# Fitting a nanobody to a terminase small subunit

A leucine in a loop of the target, met by three nanobody side chains, was the landmark of this binding site. The target was the terminase small subunit from an unclassified member of the Dolichocephalovirinae. Nothing was measured in a lab: the structures and the effect of every mutation were computed.

Target sequence: MAKTAAARAKAAPANIVRGPARAESDSRSTEVAVPAAPAILTPEDFRTIGEALNGTHWQADIAKLLLCSKSQVTRYLNKSRGLTPLVARQMREILLDRIAELATLLEMEGMPNAESDETQDAIRTILTVCDDLQQQKA

Starting nanobody: EVQLVESGGGLVQPGGSLRLSCAASGYSFSAFNMGWYRQAPGKGREFVAAISIDGGTDYADSVKGRFTISRDNSKNTVYLQMNSLRAEDTAVYYCAALRVGRGIKQYWGQGTQVTVSS

The two are predicted to dock like this:
């Protein structure tokens, strides 16, 4: 097999920088935070989340949680309607609510270690984190 | 507490029109997706229309072209204009609100009766 030259030019020869690069502190730092662009889910991500939340027949349930028709969920999946940053925020909120809901099941009567300090502390921590994340601006 | 009050229901002949209103109180209306559902006797509650906080709209196939959802954030009100009404549109119509941000929470009105009868 003819070898393809794997030209990995890591060691560049030293270049003589000609020119006065005056290192001047600008009035603006290079660490200025740039606001993140609004997040948008791909149709594959949307399906992955929906199936994780509600199993095989998730579309009707997710439509109710989004306050839209099941047909609209189908349109997101087949790309005939584009997913929006609003839908991404709504799906994140649904995920956080579900995590909080599931965490409380660890203290059900009959659940092993339901009354232990470790379990109760974990539940409290999860609920606090989920609440904090719900209030975070995306 | 969030409260939703529907109005505008009534008796109408086939082919007629009605406009439903849902007045919202107790929250920042502009942060809610709003929608209408309906329930005919002996049936489950079904989606009719929704309008999101970004202005996007969605309709059930059975009402598309005949019904129009709109909102007036200055009056904290969502509307459903129903034209070309049919007997099968007879139902109790419920206003729904979905909070966006600070976790999901849905709120429902008590409903308003729409009867389409010749």
């Amino acid at each position: 097999m003819a070898k393809t030259a794997a030209a990995r030019a890591k060691a560049a020869p030293a270049n003589i920088v000609r020119g006065p690069a005056r290192a001047e502190s600008d009035s603006r730092s290079t660490e200025v935070a740039v606001p993140a662009a609004p997040a948008i889910l791909t149709p594959e991500d949307f399906r992955t989340i929906g199936e994780a939340l509600n199993g095989t027949h998730w579309q009707a349930d997710i439509a109710k949680l989004l306050l839209c028709s099941k047909s609209q969920v189908t349109r997101y999946l087949n790309k005939s309607r584009g997913l929006t940053p609003l839908v991404a925020r709504q799906m994140r909120e649904i995920l956080l609510d579900r995590i909080a809901e599931l965490a409380t099941l660890l203290e059900m009567e009959g659940m092993p270690n339901a009354e232990s300090d470790e379990t109760q502390d974990a539940i409290r921590t999860i609920l606090t984190v989920c609440d904090d994340l719900q209030q975070q601006k995306a | 507490e969030v409260q939703l009050v529907e109005s505008g229901g009534g008796l109408v002949q086939p082919g007629g029109s009605l406009r439903l209103s849902c007045a919202a109180s107790g929250y920042s209306f502009s942060a809610f997706n709003m929608g209408w559902y309906r329930q005919a006797p002996g049936k489950g509650r079904e989606f009719v229309a929704a309008i999101s906080i970004d202005g996007g709209t969605d309709y059930a196939d059975s009402v598309k072209g005949r019904f129009t959802i709109s909102r007036d954030n200055s009056k904290n009100t969502v509307y459903l204009q129903m034209n070309s009404l049919r007997a099968e549109d007879t139902a109790v119509y419920y206003c729904a609100a979905l909070r966006v941000g600070r976790g999901i929470k849905q709120y429902w009105g008590q409903g308003t009766q729409v009867t389409v009868s010749s």

Numbering ran sequentially along each chain, without an antibody scheme. The landmark, target L67, lay against binder Y37, A50 and L98. Binder F47, in the framework, covered target C68 and S69. Among the nanobody's binding loops, CDR2 reached target S69, R75 and L86, while CDR3 ran along the helical stretch from Q90 to D97. Each trial altered the best design so far, the parent, which was replaced only when predicted binding improved.

## Trial 1: S52R + Y59N + G103F + I104L

Binder S52 and Y59 had grazed target L86 and S69, respectively. G103 had made a backbone hydrogen bond to target Q134, and I104 had contacted E93, I94 and D97. Predicted affinity fell sharply. No reliable complex emerged, and the loss could not be assigned to any one mutation.

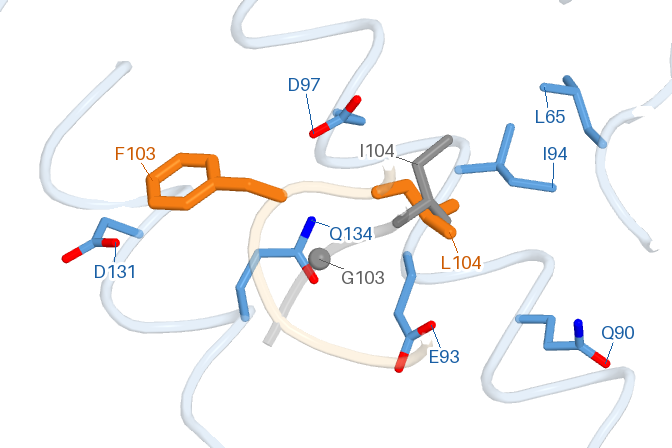
I104L and G103F near target E93, I94, D97 and Q134, with old side chains gray, new ones orange and target residues blue. The close-ups each come from a single predicted structure, whose polar contacts are dashed; the discussion ignores those that don't recur across predictions.

## Trial 2: N33Q

In CDR1, N33 had brushed target L66, L67, L86 and Q90. With glutamine, the design was predicted to bind worse. The longer amide hydrogen-bonded to target Q90, but binder I104 lost its packing against target D97, which may have outweighed the new bond.

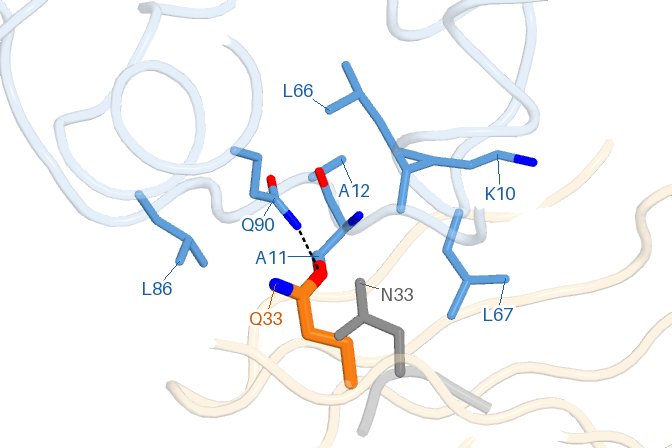
N33Q beside target L66, L67, L86 and Q90.

## Trial 3: L98D

Binder L98, in CDR3, had rested against target L66 and L67. Aspartate was predicted to be severely damaging. The binder's placement became uncertain, plausibly because burying a charge among leucines is costly.

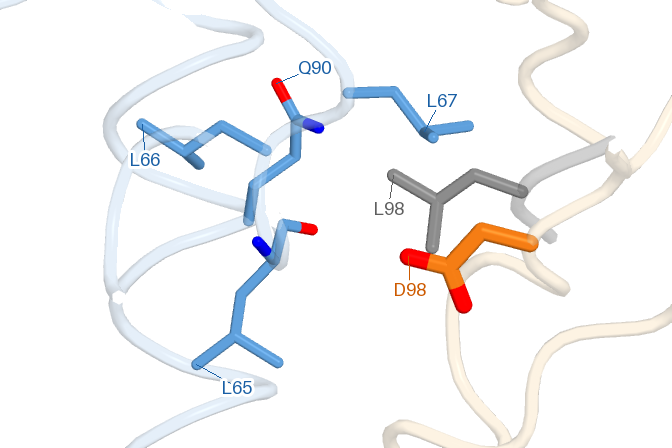
L98D near target L65, L66 and L67.

## Trial 4: V100R

Further along CDR3, V100 had nestled against target L86 and Q90. Predicted binding was greatly reduced with arginine. No dependable contacts could be read, but the long, charged side chain probably fitted poorly in valine's space.

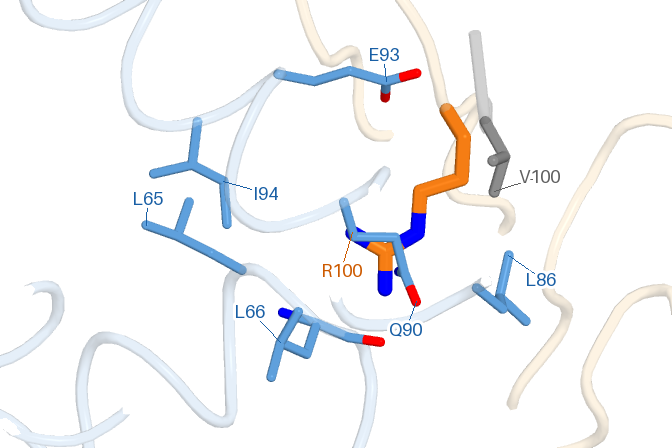
V100R laid onto the parent's pose, near target L86, Q90 and E93.

## Trial 5: V100L

Leucine replaced the same valine at target L86 and Q90, adding one carbon. This variant was predicted to bind far worse and had no clear docking position. Since a nonpolar replacement also suffered, size or shape seemed to matter here.

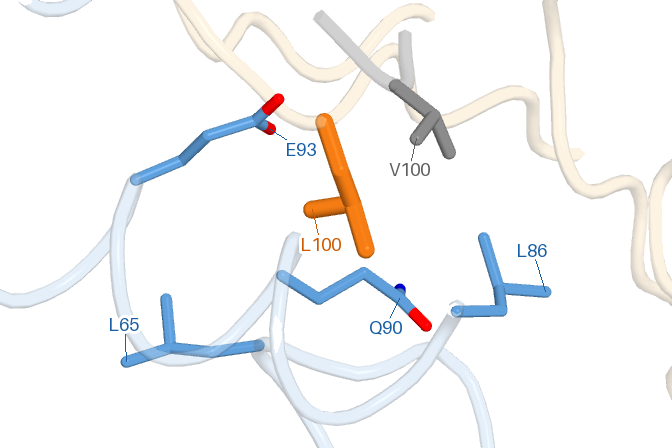
V100L laid onto the parent's pose, beside target L86 and Q90.

## Trial 6: D54L

In CDR2, D54 had leaned on target L86. Leucine made predicted affinity fall steeply, and the complex was left unresolved. The contacts did not explain this, as two leucines would ordinarily pair well.

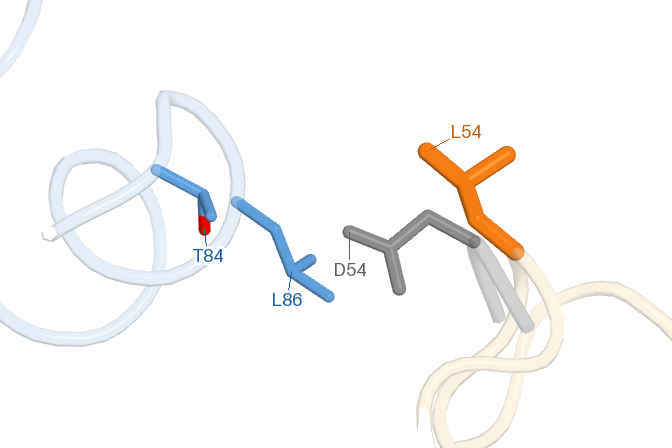
D54L overlaid on the parent's pose, with target T84 and L86.

## Trial 7: D58E

Binder D58 had hydrogen-bonded to the backbone and side chain of target S69, touched Q72 and formed a salt bridge with R75. Glutamate was predicted to be highly damaging, leaving no trustworthy arrangement. Because the charge was preserved, the extra length likely spoiled the polar geometry.

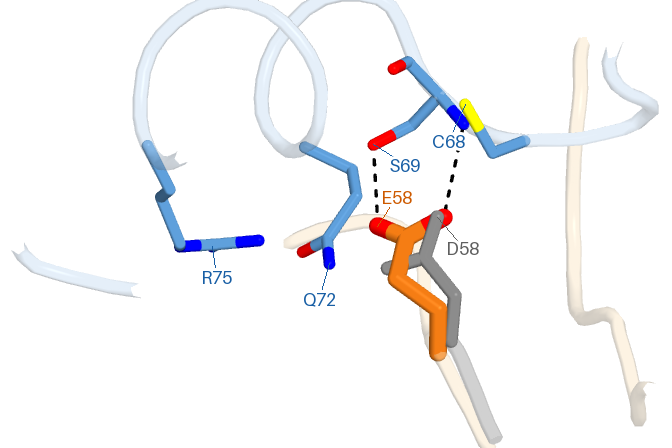
D58E near target S69, Q72 and R75.

## Trial 8: F29V

F29 of CDR1 had made no consistent contact with the target. Valine reduced predicted binding, and the pose became unreliable. Interface contacts offered no explanation, although phenylalanine may have supported the loop's shape.

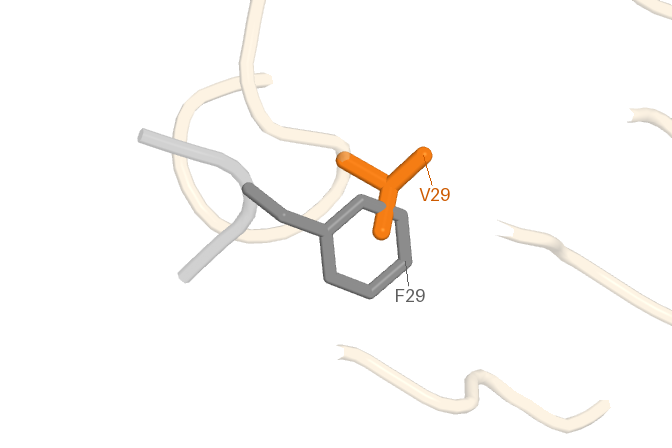
F29V, with no target residue close enough to draw.

## Trial 9: D58F

Phenylalanine replaced the binder aspartate that linked target S69 and R75. Predicted affinity fell a long way, without a convincing bound structure. Presumably the ring could not make up for the carboxylate's hydrogen bonds and charge.

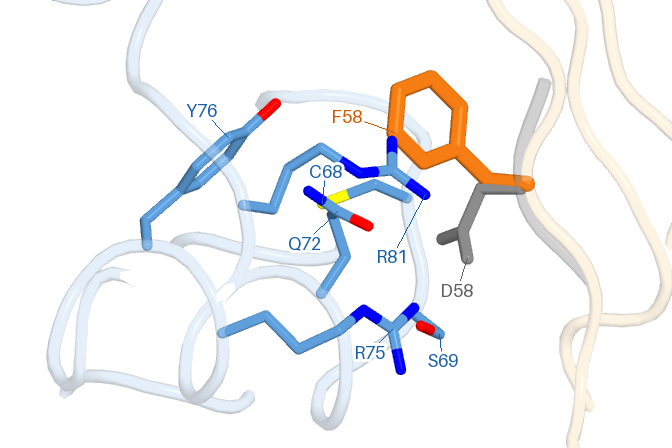
D58F laid onto the parent's pose, near target S69, R75 and Y76.

## Trial 10: L98S

Serine took the place of binder L98, against target L66 and L67. It was predicted to be tolerated, with binding about unchanged, so the parent stayed. S98 still touched target L67 and hydrogen-bonded to the backbone of L65. Elsewhere, binder G101 lost its bond to target E93, and I104 its contact with target I94. Gains and losses may have balanced, with a small neutral group fitting where aspartate had not.

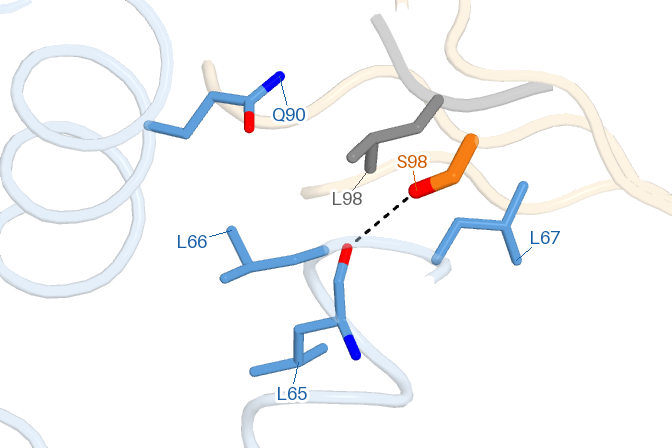
L98S beside target L65, L66 and L67.

## Trial 11: D58W

Binder D58, the partner of target S69 and R75, became tryptophan. The variant was predicted to bind much worse and could not be placed reliably. A bulky, uncharged indole seemed a poor match for this polar patch.

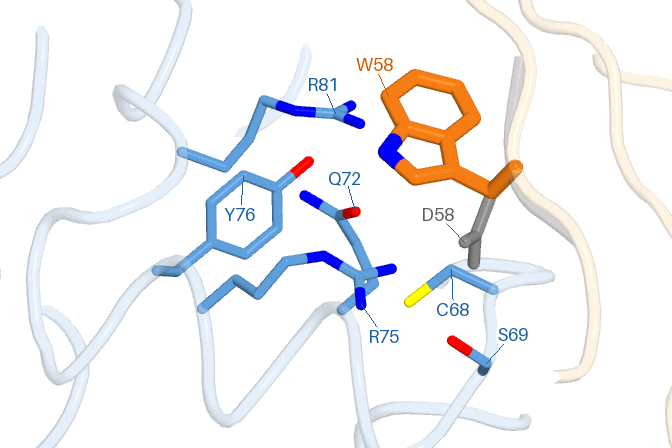
D58W overlaid on the parent's pose, near target S69, Q72 and R75.

## Trial 12: I53W

I53 in CDR2 had made a hydrophobic contact with target L86. Tryptophan strongly reduced predicted binding. Its own contacts remained uncertain, but the ring may have been too large for that surface.

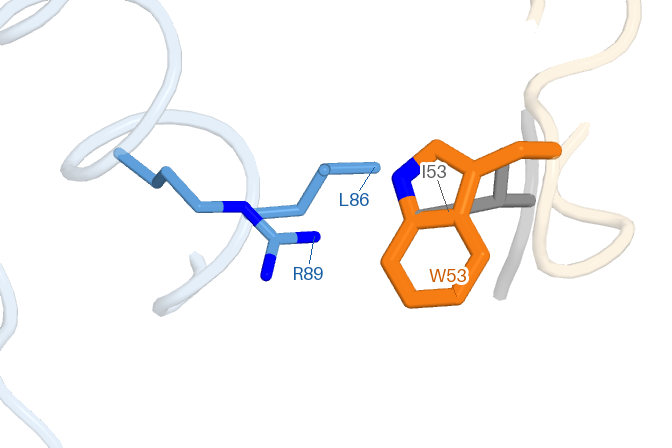
I53W beside target L86 and R89.

## Trial 13: G103L

The backbone of binder G103 had bonded to target Q134. Predicted affinity fell with leucine, and no well-defined complex resulted. Glycine permits turns that other residues strain to make, and CDR3 may have relied on that freedom.

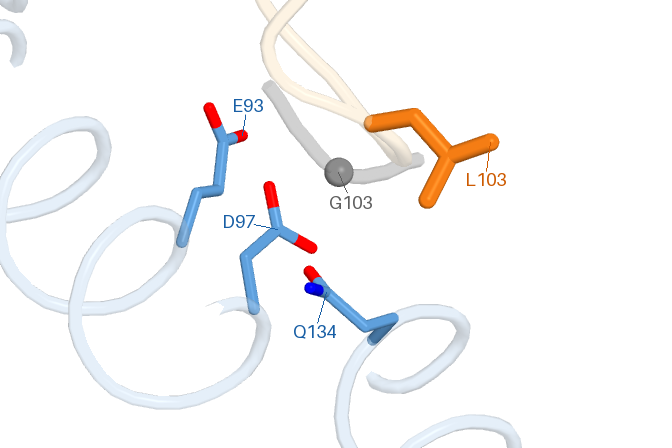
G103L near target E93, D97 and Q134.

## Trial 14: I104Y

Binder I104 had lain across target E93, I94 and D97, with a backbone hydrogen bond to D97. Predicted affinity rose with tyrosine, and this variant became the parent. Y104 kept that packing, though not the bond, and also reached target L65, touching it and hydrogen-bonding to its backbone. Binder Q106 bonded to that backbone too, and A96 met target L67, while binder D58 lost contact with target Q72. The longer aromatic side chain probably helped by spanning target L65 and I94.

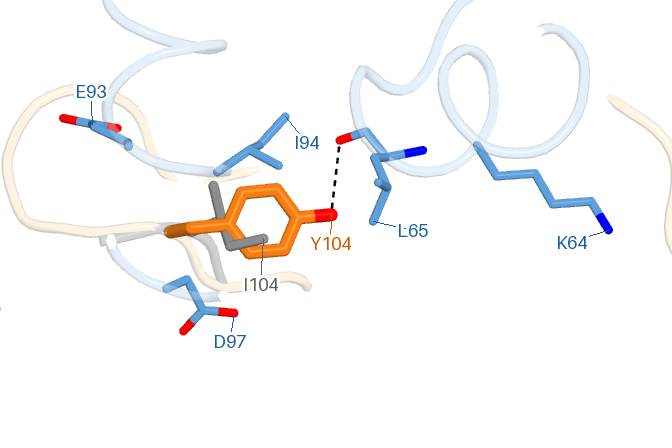
I104Y among target L65, E93, I94 and D97.

## Trial 15: L98V

In the Y104 parent, binder L98 still contacted target L66 and L67. Valine was predicted to be advantageous and was carried forward. V98 packed against L67 alone, and binder Q106 lost its bond to target L65. These losses did not explain the gain; perhaps a side chain branching nearer the backbone suited the loop.

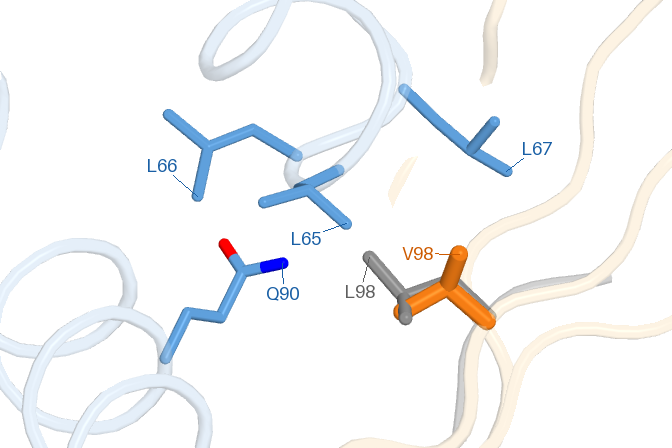
L98V next to target L65, L66 and L67.

## Trial 16: S52D + V98I + G101Q + Q106E

Binder S52 had skimmed target L86, and V98 had touched L67. The G101 backbone had bonded to target E93, and Q106 to the backbone of target K64. Predicted binding was improved, so all four mutations entered the parent.

D52 now pressed against target L86, and I98 against L65 and L67. Q101 only grazed target R89 and E93, and E106 had no lasting contact. The binder's G103 backbone took over the bond to E93, while A96 left target L67 and Y104 lost its hydrogen bond to L65. Fuller packing on the target's leucines may have helped, but no mutation's contribution was isolated.

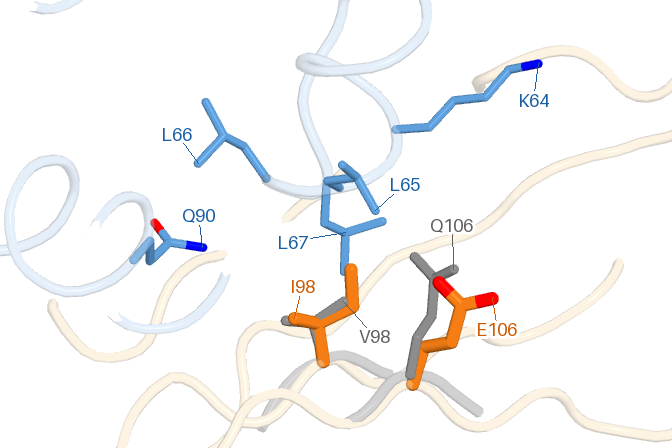
V98I and Q106E near target K64, L65 and L67.

## Trial 17: D58T

Binder D58 had retained its bonds to target S69 and R75. With threonine, predicted affinity fell drastically, and the binding mode was uncertain. Together with the earlier replacements, this suggested that both aspartate's charge and its length mattered.

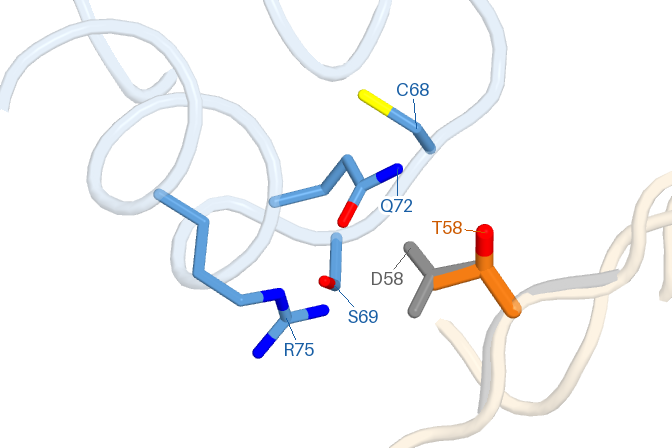
D58T laid onto the parent's pose, near target S69 and R75.

## Trial 18: Q101G + G103S + Y104D + E106Q

Binder Q101 had lightly touched target R89 and E93, while E106 had lacked a steady partner. The G103 backbone had bonded to target E93, and Y104 had covered L65, E93, I94 and D97. The combination was predicted to be very damaging and gave no credible pose. Y104D was a plausible cause, removing the ring and placing an acid near target E93 and D97, but it was not tested alone.

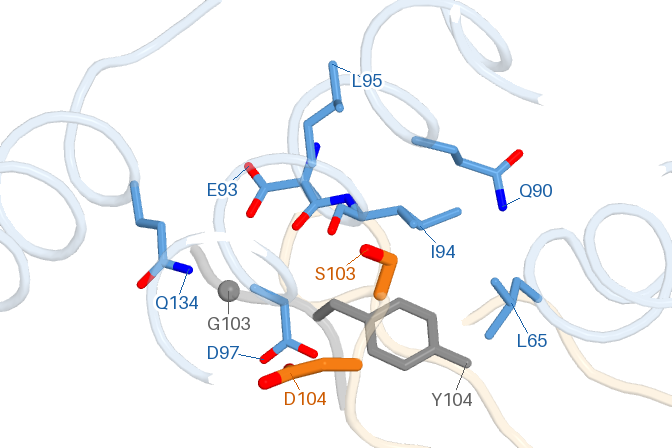
Y104D and G103S overlaid on the parent's pose, near target L65, E93, I94 and D97.

## The resulting design

The best design came from trial 16 and was predicted to bind far better than the start. It carried S52D + L98I + G101Q + I104Y + Q106E. Its interface was modelled with confidence and included a hydrogen bond from binder N33 to target Q90. Like charges remained close between binder K64 and target R75, and between binder R102 and target K137.

Final sequence: EVQLVESGGGLVQPGGSLRLSCAASGYSFSAFNMGWYRQAPGKGREFVAAIDIDGGTDYADSVKGRFTISRDNSKNTVYLQMNSLRAEDTAVYYCAAIRVQRGYKEYWGQGTQVTVSS

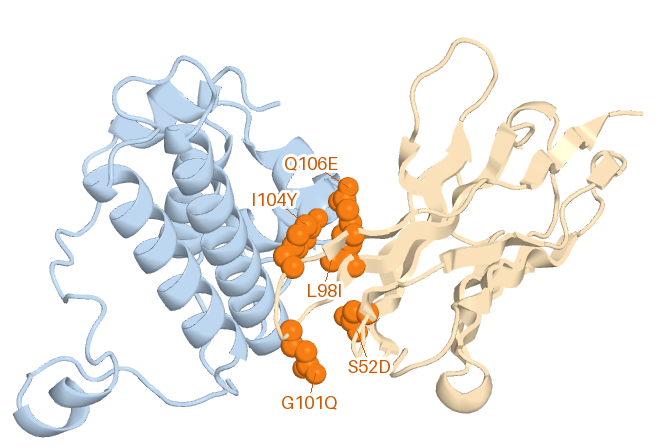
The final complex, with the target pale blue, the binder pale orange and side chains that differ from the start as orange spheres.

## What the predictions favored

Around target L67, the favored interface used binder Y37, A50 and a branched nonpolar residue at 98, with F47 alongside. Valine helped at 98, as did a combination containing isoleucine; serine was tolerated and aspartate was not. At binder position 104, the predictions favored tyrosine spanning target L65 and I94. For target S69 and R75, they preferred aspartate at binder position 58 over every alternative tried.

The predictions also favored keeping binder I53, D54 and V100 near target L86, along with F29, N33 and the flexible G103. They argued against added bulk at binder positions 53, 100 and 103, and against assuming that conservative swaps such as D58E or V100L would be harmless.